# Fitting a nanobody around a helical glycine

A glycine has no side chain to offer, so it lets a binder come right up to its backbone. One sat in a short helix of this target, a primosomal protein N' 3' DNA-binding domain-containing protein from Rhizobiaceae.

Target sequence: MTEATALLVAAVKFKWQKDDKTYDYFIPNGLAPLVEVGRKVVVETARGETTVEVVSIKSESEKAQKTILRIVEPEVADEGEKA

Starting nanobody: EVQLQASGGGLVQAGGSLRLSCAASGRTSSRRAMAWFRQAPGKEREFVTAIGRNGYRTSYTDSVKGRFTISRDNAKNTVYLEMNSLKPEDTAVYYCATIRYTEYPDVYYESSYDYWGQGTQVTVSS

The two are predicted to dock like this:
Amino acid sequence: MTEATALLVAAVKFKWQKDDKTYDYFIPNGLAPLVEVGRKVVVETARGETTVEVVSIKSESEKAQKTILRIVEPEVADEGEKA
Amino acid sequence: EVQLQASGGGLVQAGGSLRLSCAASGRTSSRRAMAWFRQAPGKEREFVTAIGRNGYRTSYTDSVKGRFTISRDNAKNTVYLEMNSLKPEDTAVYYCATIRYTEYPDVYYESSYDYWGQGTQVTVSS
Repeated sequence: MTEATALLVAAVKFKWQKDDKTYDYFIPNGLAPLVEVGRKVVVETARGETTVEVVSIKSESEKAQKTILRIVEPEVADEGEKA
Repeated sequence: EVQLQASGGGLVQAGGSLRLSCAASGRTSSRRAMAWFRQAPGKEREFVTAIGRNGYRTSYTDSVKGRFTISRDNAKNTVYLEMNSLKPEDTAVYYCATIRYTEYPDVYYESSYDYWGQGTQVTVSS
């Protein structure tokens, strides 16, 4: 948790977007193993907490200001299904 | 239901190596992040390392960085902990656990985990 530890950054897309623009949020160290592309996460916005989808993960960002608040729990038990 | 079986512990001299395994029965472990915790005598159980469900992302407590490596083989439903350069301070019972996705999961806290193995004893002599 010390010495040169930098937070990773998630590039996310909001559900209501019509374009391909992404927005950068820091990934807290306690969430780092849990955040992956395609995962839904909750972020803070001007309108409050909003669920977004992670589209890429970066090592740095000039634009990130806020952090991911939490992971959205997987809804369906793909845990119990394998073709 | 998930059953976790930790194994591979033992007695080793300082500077030595051990490889722990955590085998899961059921399908949850192939789809969930997993972690190792350890508990030394008289101390609270503490976070050691965690690995994401696909094996791509890992996290380590500072005291083990560079010495321990977590990995997983999802075909075998097994997570491994390679422990090198062992120190007497590493002596503990090592537990593996699966993440529970709650409102505020955090890999560092025991409350983020729902299934726990029985533990395997690691003893490092000086």

Every structure and binding outcome here was computed, not measured. Numbering runs sequentially along each chain, without an antibody scheme. Each design mutated the current lead, the best nanobody so far.

## Design 1

R32->H changed a CDR1 residue with no steady target contact, and G52->R a CDR2 glycine that grazed target P33. Introduced together, they compromised predicted affinity. No reliable pose emerged to show why.

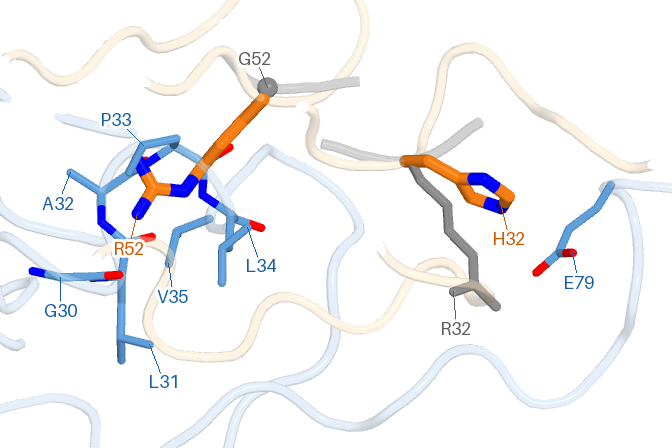
G52->R and R32->H on the earlier pose near target P33 and L34, with old side chains gray, new ones orange and target residues blue. These views use one predicted model apiece and draw its polar contacts as dashes; a bond that most other predictions lack is treated as absent in the text.

## Design 2

R27->H, at a position without steady contacts, accompanied V107->Y in CDR3. The valine had lain against target G30, P33 and L34, hydrogen-bonding backbone to backbone with G30. Against the current lead, the prediction was worse. The pose was uncertain, but tyrosine may have been too bulky.

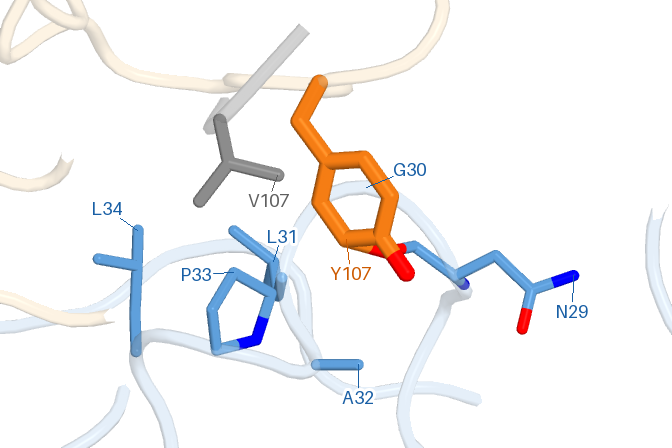
V107->Y beside target G30, P33 and L34.

## Design 3

Y101->S removed a ring touching target L34, I71, E73 and P74, while V107->P replaced the valine on target G30. The variant was predicted to associate less readily. Its placement was unresolved, though proline's missing amide hydrogen could have prevented the backbone bond.

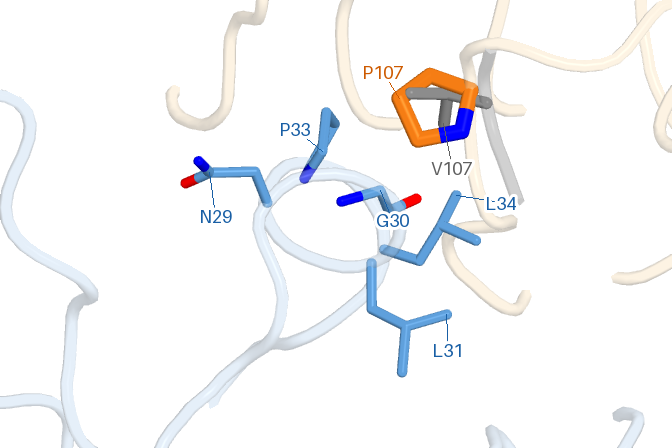
V107->P on the earlier pose, near target G30 and P33.

## Design 4

G52->E added an acid near target P33, and Y108->E replaced a ring resting on target N29 and G30. Predicted affinity fell. With no dependable pose, the cost of burying charge is only a possible cause.

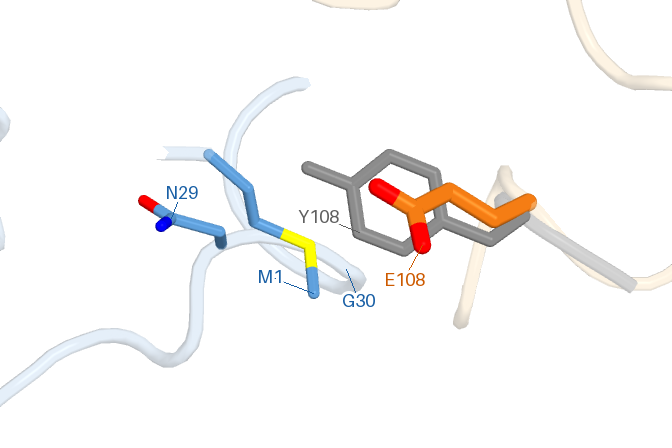
Y108->E on the earlier pose, near target N29 and G30.

## Design 5

R53->G removed a salt bridge to target E36, and V107->W enlarged the valine against the helix. The computed comparison favored the current lead. Lost charge pairing or crowding could be responsible, but the geometry was unsettled.

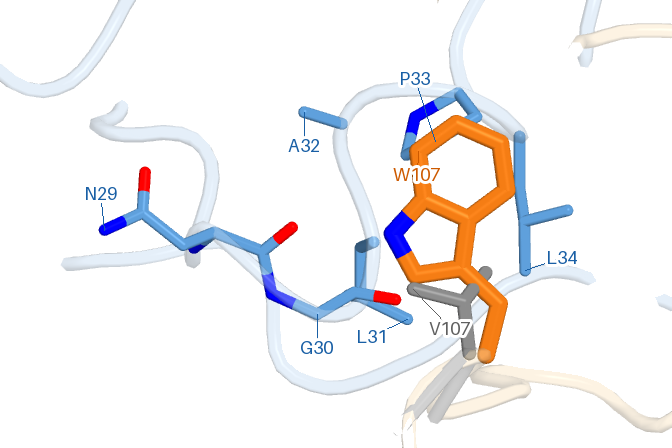
V107->W on the earlier pose, near target G30, P33 and L34.

## Design 6

R53->W replaced the partner of target E36, and Y108->N the ring on target N29 and G30. Modelled association was weaker, without a trustworthy pose. Tryptophan cannot form a salt bridge, which may have mattered.

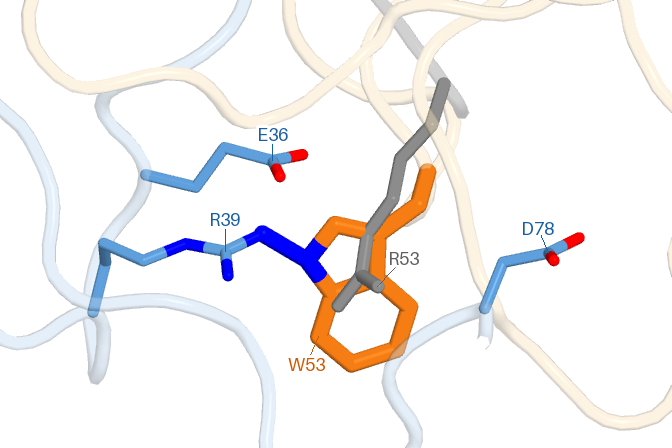
R53->W with target E36, R39 and D78.

## Design 7

R31->L changed a residue with no steady partner, R53->Q the arginine on target E36, and D106->G an aspartate on target G30. The trio lowered expected affinity. No clear pose separated their effects, though binder position 53 had again lost its charge.

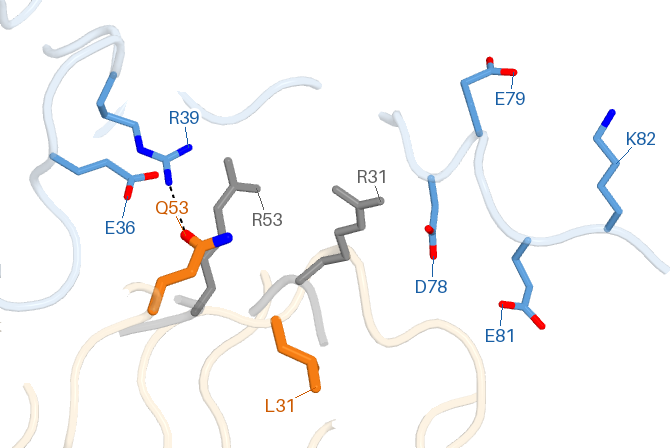
R53->Q and R31->L with target E36, R39 and D78.

## Design 8

A33->W enlarged a residue brushing target L34, Y101->K replaced the ring on target L34 and P74, and Y108->T the one on target G30. The prediction came out worse, with no firm placement. Lost aromatic packing was one plausible cause.

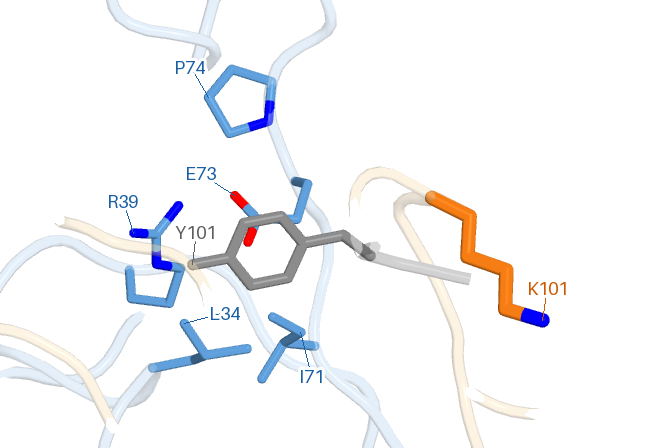
Y101->K among target L34, I71, E73 and P74.

## Design 9

R31->Y, at a position lacking steady contacts, joined A33->S and Y101->W, both bordering target L34. The variant was expected to bind less readily. Keeping a ring at binder position 101 was not enough in this combination, and no reliable contacts explained why.

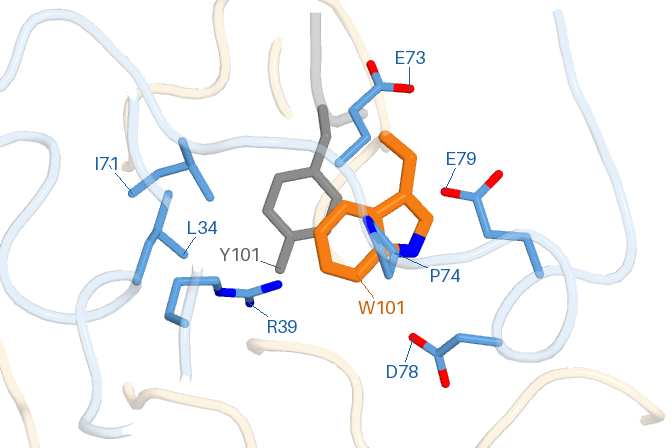
Y101->W among target L34, I71 and P74.

## Design 10

T58->S trimmed a residue skimming target P33, and Y108->L replaced the ring on target N29 and G30. Together they improved predicted affinity, and this became the current lead.

Binder L108 rested on G30 alone. Binder S59 gained hydrogen bonds to the side chain and backbone of target N29, and binder R57 to the backbone of target V35, while Y101 lost target I71. A smaller, nonpolar leucine may have let CDR2 settle closer, though neither mutation was tested alone.

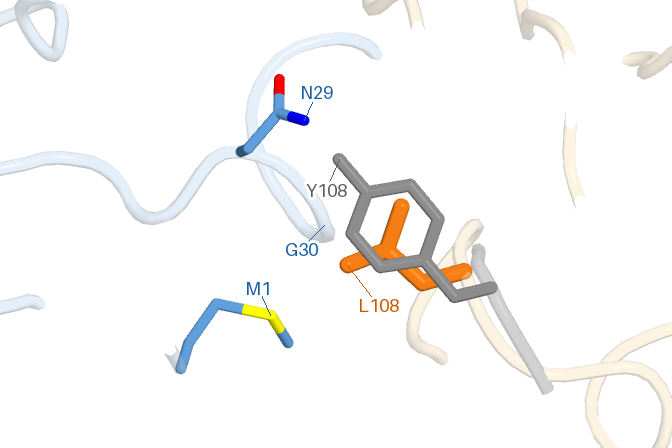
Y108->L beside target N29 and G30.

## Design 11

I51->W and S58->I enlarged residues grazing target P33. R57->M replaced an arginine that touched target L8 and I57 and bonded to the V35 backbone. Against the new lead, the prediction was far worse. No convincing pose formed, perhaps because CDR2 was overcrowded.

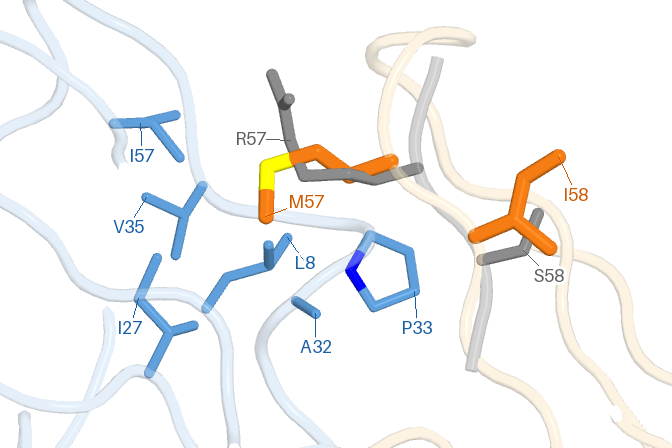
R57->M and S58->I with target L8, P33, V35 and I57.

## Design 12

G52->S, I99->F and L108->E changed residues beside target P33, L34 and G30, respectively. The variant was modelled to associate less readily. Added bulk or charge along the helix may have hurt, but the pose was uncertain.

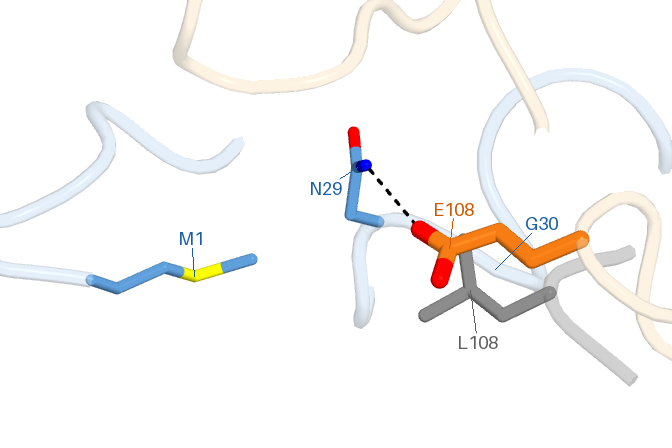
L108->E beside target N29 and G30.

## Design 13

G52->W and T102->R altered residues in glancing contact with target P33 and E73, while S59->F removed the serine bonded to target N29. Predicted affinity dropped sharply. Placement was unresolved, though the new rings plausibly crowded P33.

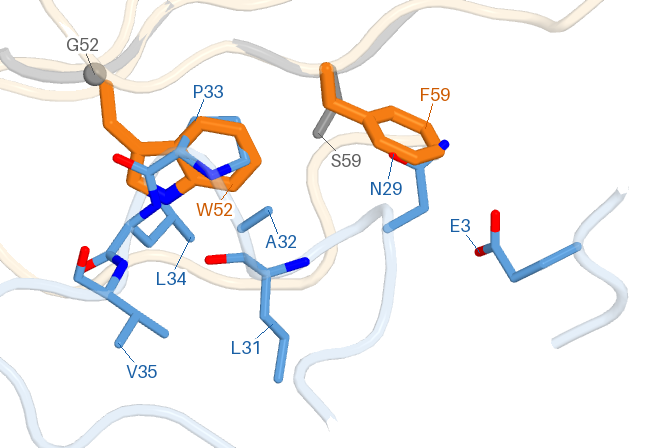
S59->F and G52->W on the earlier pose, near target N29 and P33.

## Design 14

S29->T changed a residue without steady contacts, and R57->E reversed the charge beside target L8, V35 and I57. The computed result was about equivalent, so the current lead stayed.

Binder T29 brushed target D78, E79 and E81, while binder E57 only skimmed the arginine's former patch. The arginine's contacts were apparently dispensable, unless the threonine compensated.

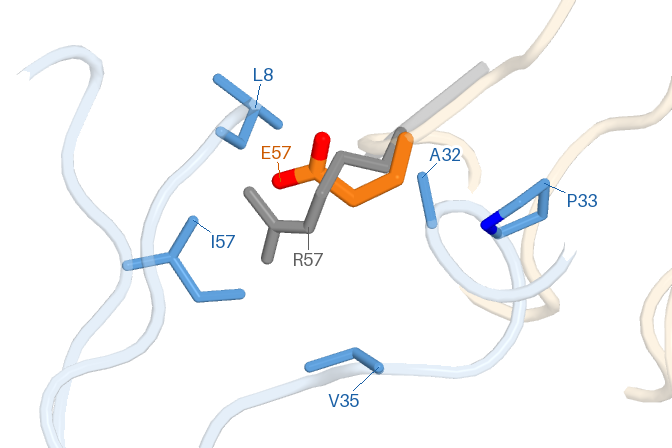
R57->E with target L8, V35 and I57.

## Design 15

G52->F added a ring near target P33, and V107->M lengthened the valine on target G30, P33 and L34. Predicted association was far weaker. No credible pose remained, possibly because both positions had little spare room.

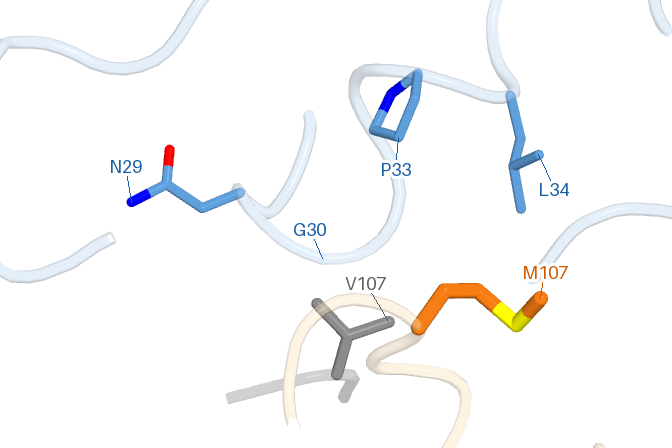
V107->M beside target G30, P33 and L34.

## Design 16

G52->V and D106->L put branched hydrophobic side chains at positions bordering target P33 and G30, respectively. The pair severely compromised expected affinity. The contacts could not be established, but replacing binder G52 again coincided with a loss.

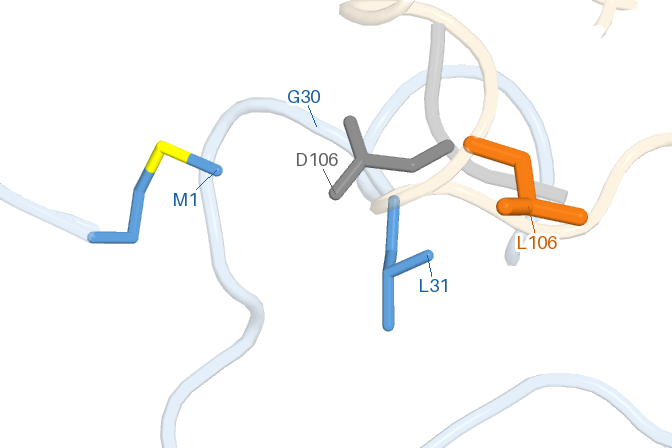
D106->L on the earlier pose, near target G30 and L31.

## Design 17

Y104->F took the hydroxyl off a ring against target R70, and L108->R replaced the leucine on target G30. Relative to the current lead, the prediction was worse and the pose unclear. Binder position 108 may disfavor charge of either sign.

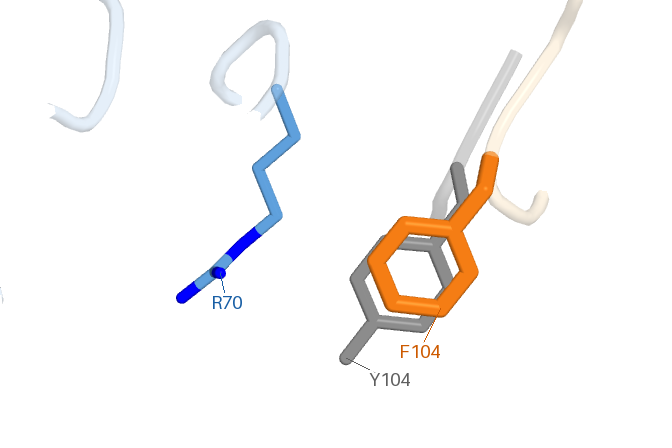
Y104->F beside target R70.

## Design 18

S29->T returned, alongside P105->S, which replaced a proline on target L34, and V107->T, at the valine on target G30, P33 and L34. The variant was predicted to associate more readily and became the current lead.

Binder T107 kept the backbone bond and the P33 and L34 packing, and added a hydrogen bond to the G30 backbone. Binder S105 made only light contact, and T29 nothing steady. Binder G26 and R27 engaged the target's tail at A83, E79 and G80, while S59 lost its bonds to target N29 and Y101 left target E73. Threonine offers a hydroxyl within valine's shape, which probably suited the exposed backbone, although its contribution was not isolated.

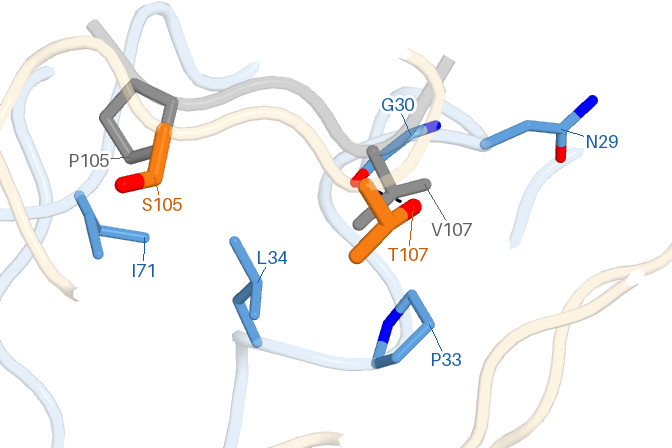
V107->T and P105->S with target G30, P33 and L34.

## Design 19

I99->V shortened a side chain on target L34, and Y109->R changed one without steady contacts. Introduced into the binder, they improved predicted affinity and were kept.

Binder V99 still touched L34, and R109 found no lasting partner. Binder R32 now leaned on target D78, while R27 lost its salt bridge to target E79. These contacts did not clearly explain the gain, though extra positive charge might suit the acidic tail.

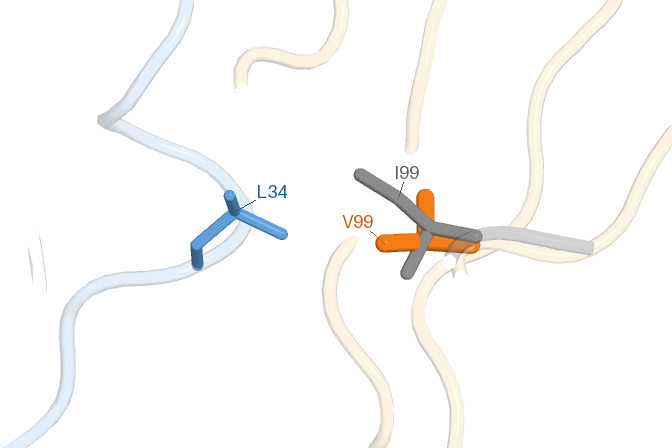
I99->V beside target L34.

## What this target wants

Design 19 was the overall best, carrying S29->T, T58->S, I99->V, P105->S, V107->T, Y108->L and Y109->R. Its predicted binding was far better than the starting nanobody's, with moderate confidence in the interface.

Final nanobody: EVQLQASGGGLVQAGGSLRLSCAASGRTTSRRAMAWFRQAPGKEREFVTAIGRNGYRSSYTDSVKGRFTISRDNAKNTVYLEMNSLKPEDTAVYYCATVRYTEYSDTLRESSYDYWGQGTQVTVSS

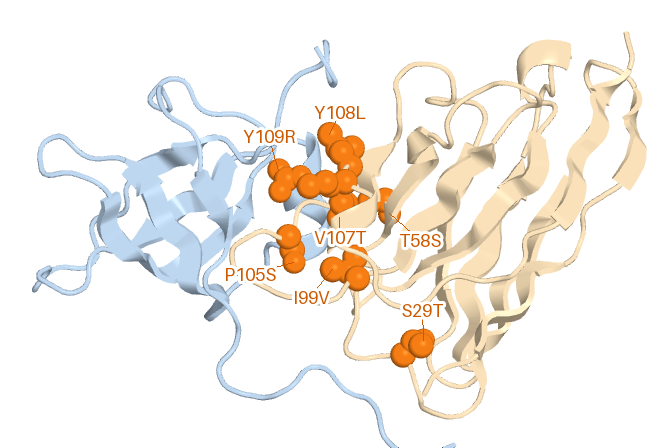
The final complex, with the target pale blue, the binder pale orange and mutated side chains as orange spheres.

The predictions favored compact binder residues against the target's helix: threonine at 107 bonding to the G30 backbone, leucine at 108 covering G30, and valine at 99 on L34. Around them, binder Y101 spanned target L34, I71 and P74, and binder R53 paired with target E36. CDR1 held the acidic tail through backbone hydrogen bonds and a salt bridge from binder R32 to target D78.

Mutations always came in groups, so rules for single positions remain inferences. Within that limit, the predictions favored keeping the binder's G52, R53 and Y101, and avoiding bulk or proline at 107, polar or charged residues at 108, and large side chains where CDR2 meets target P33.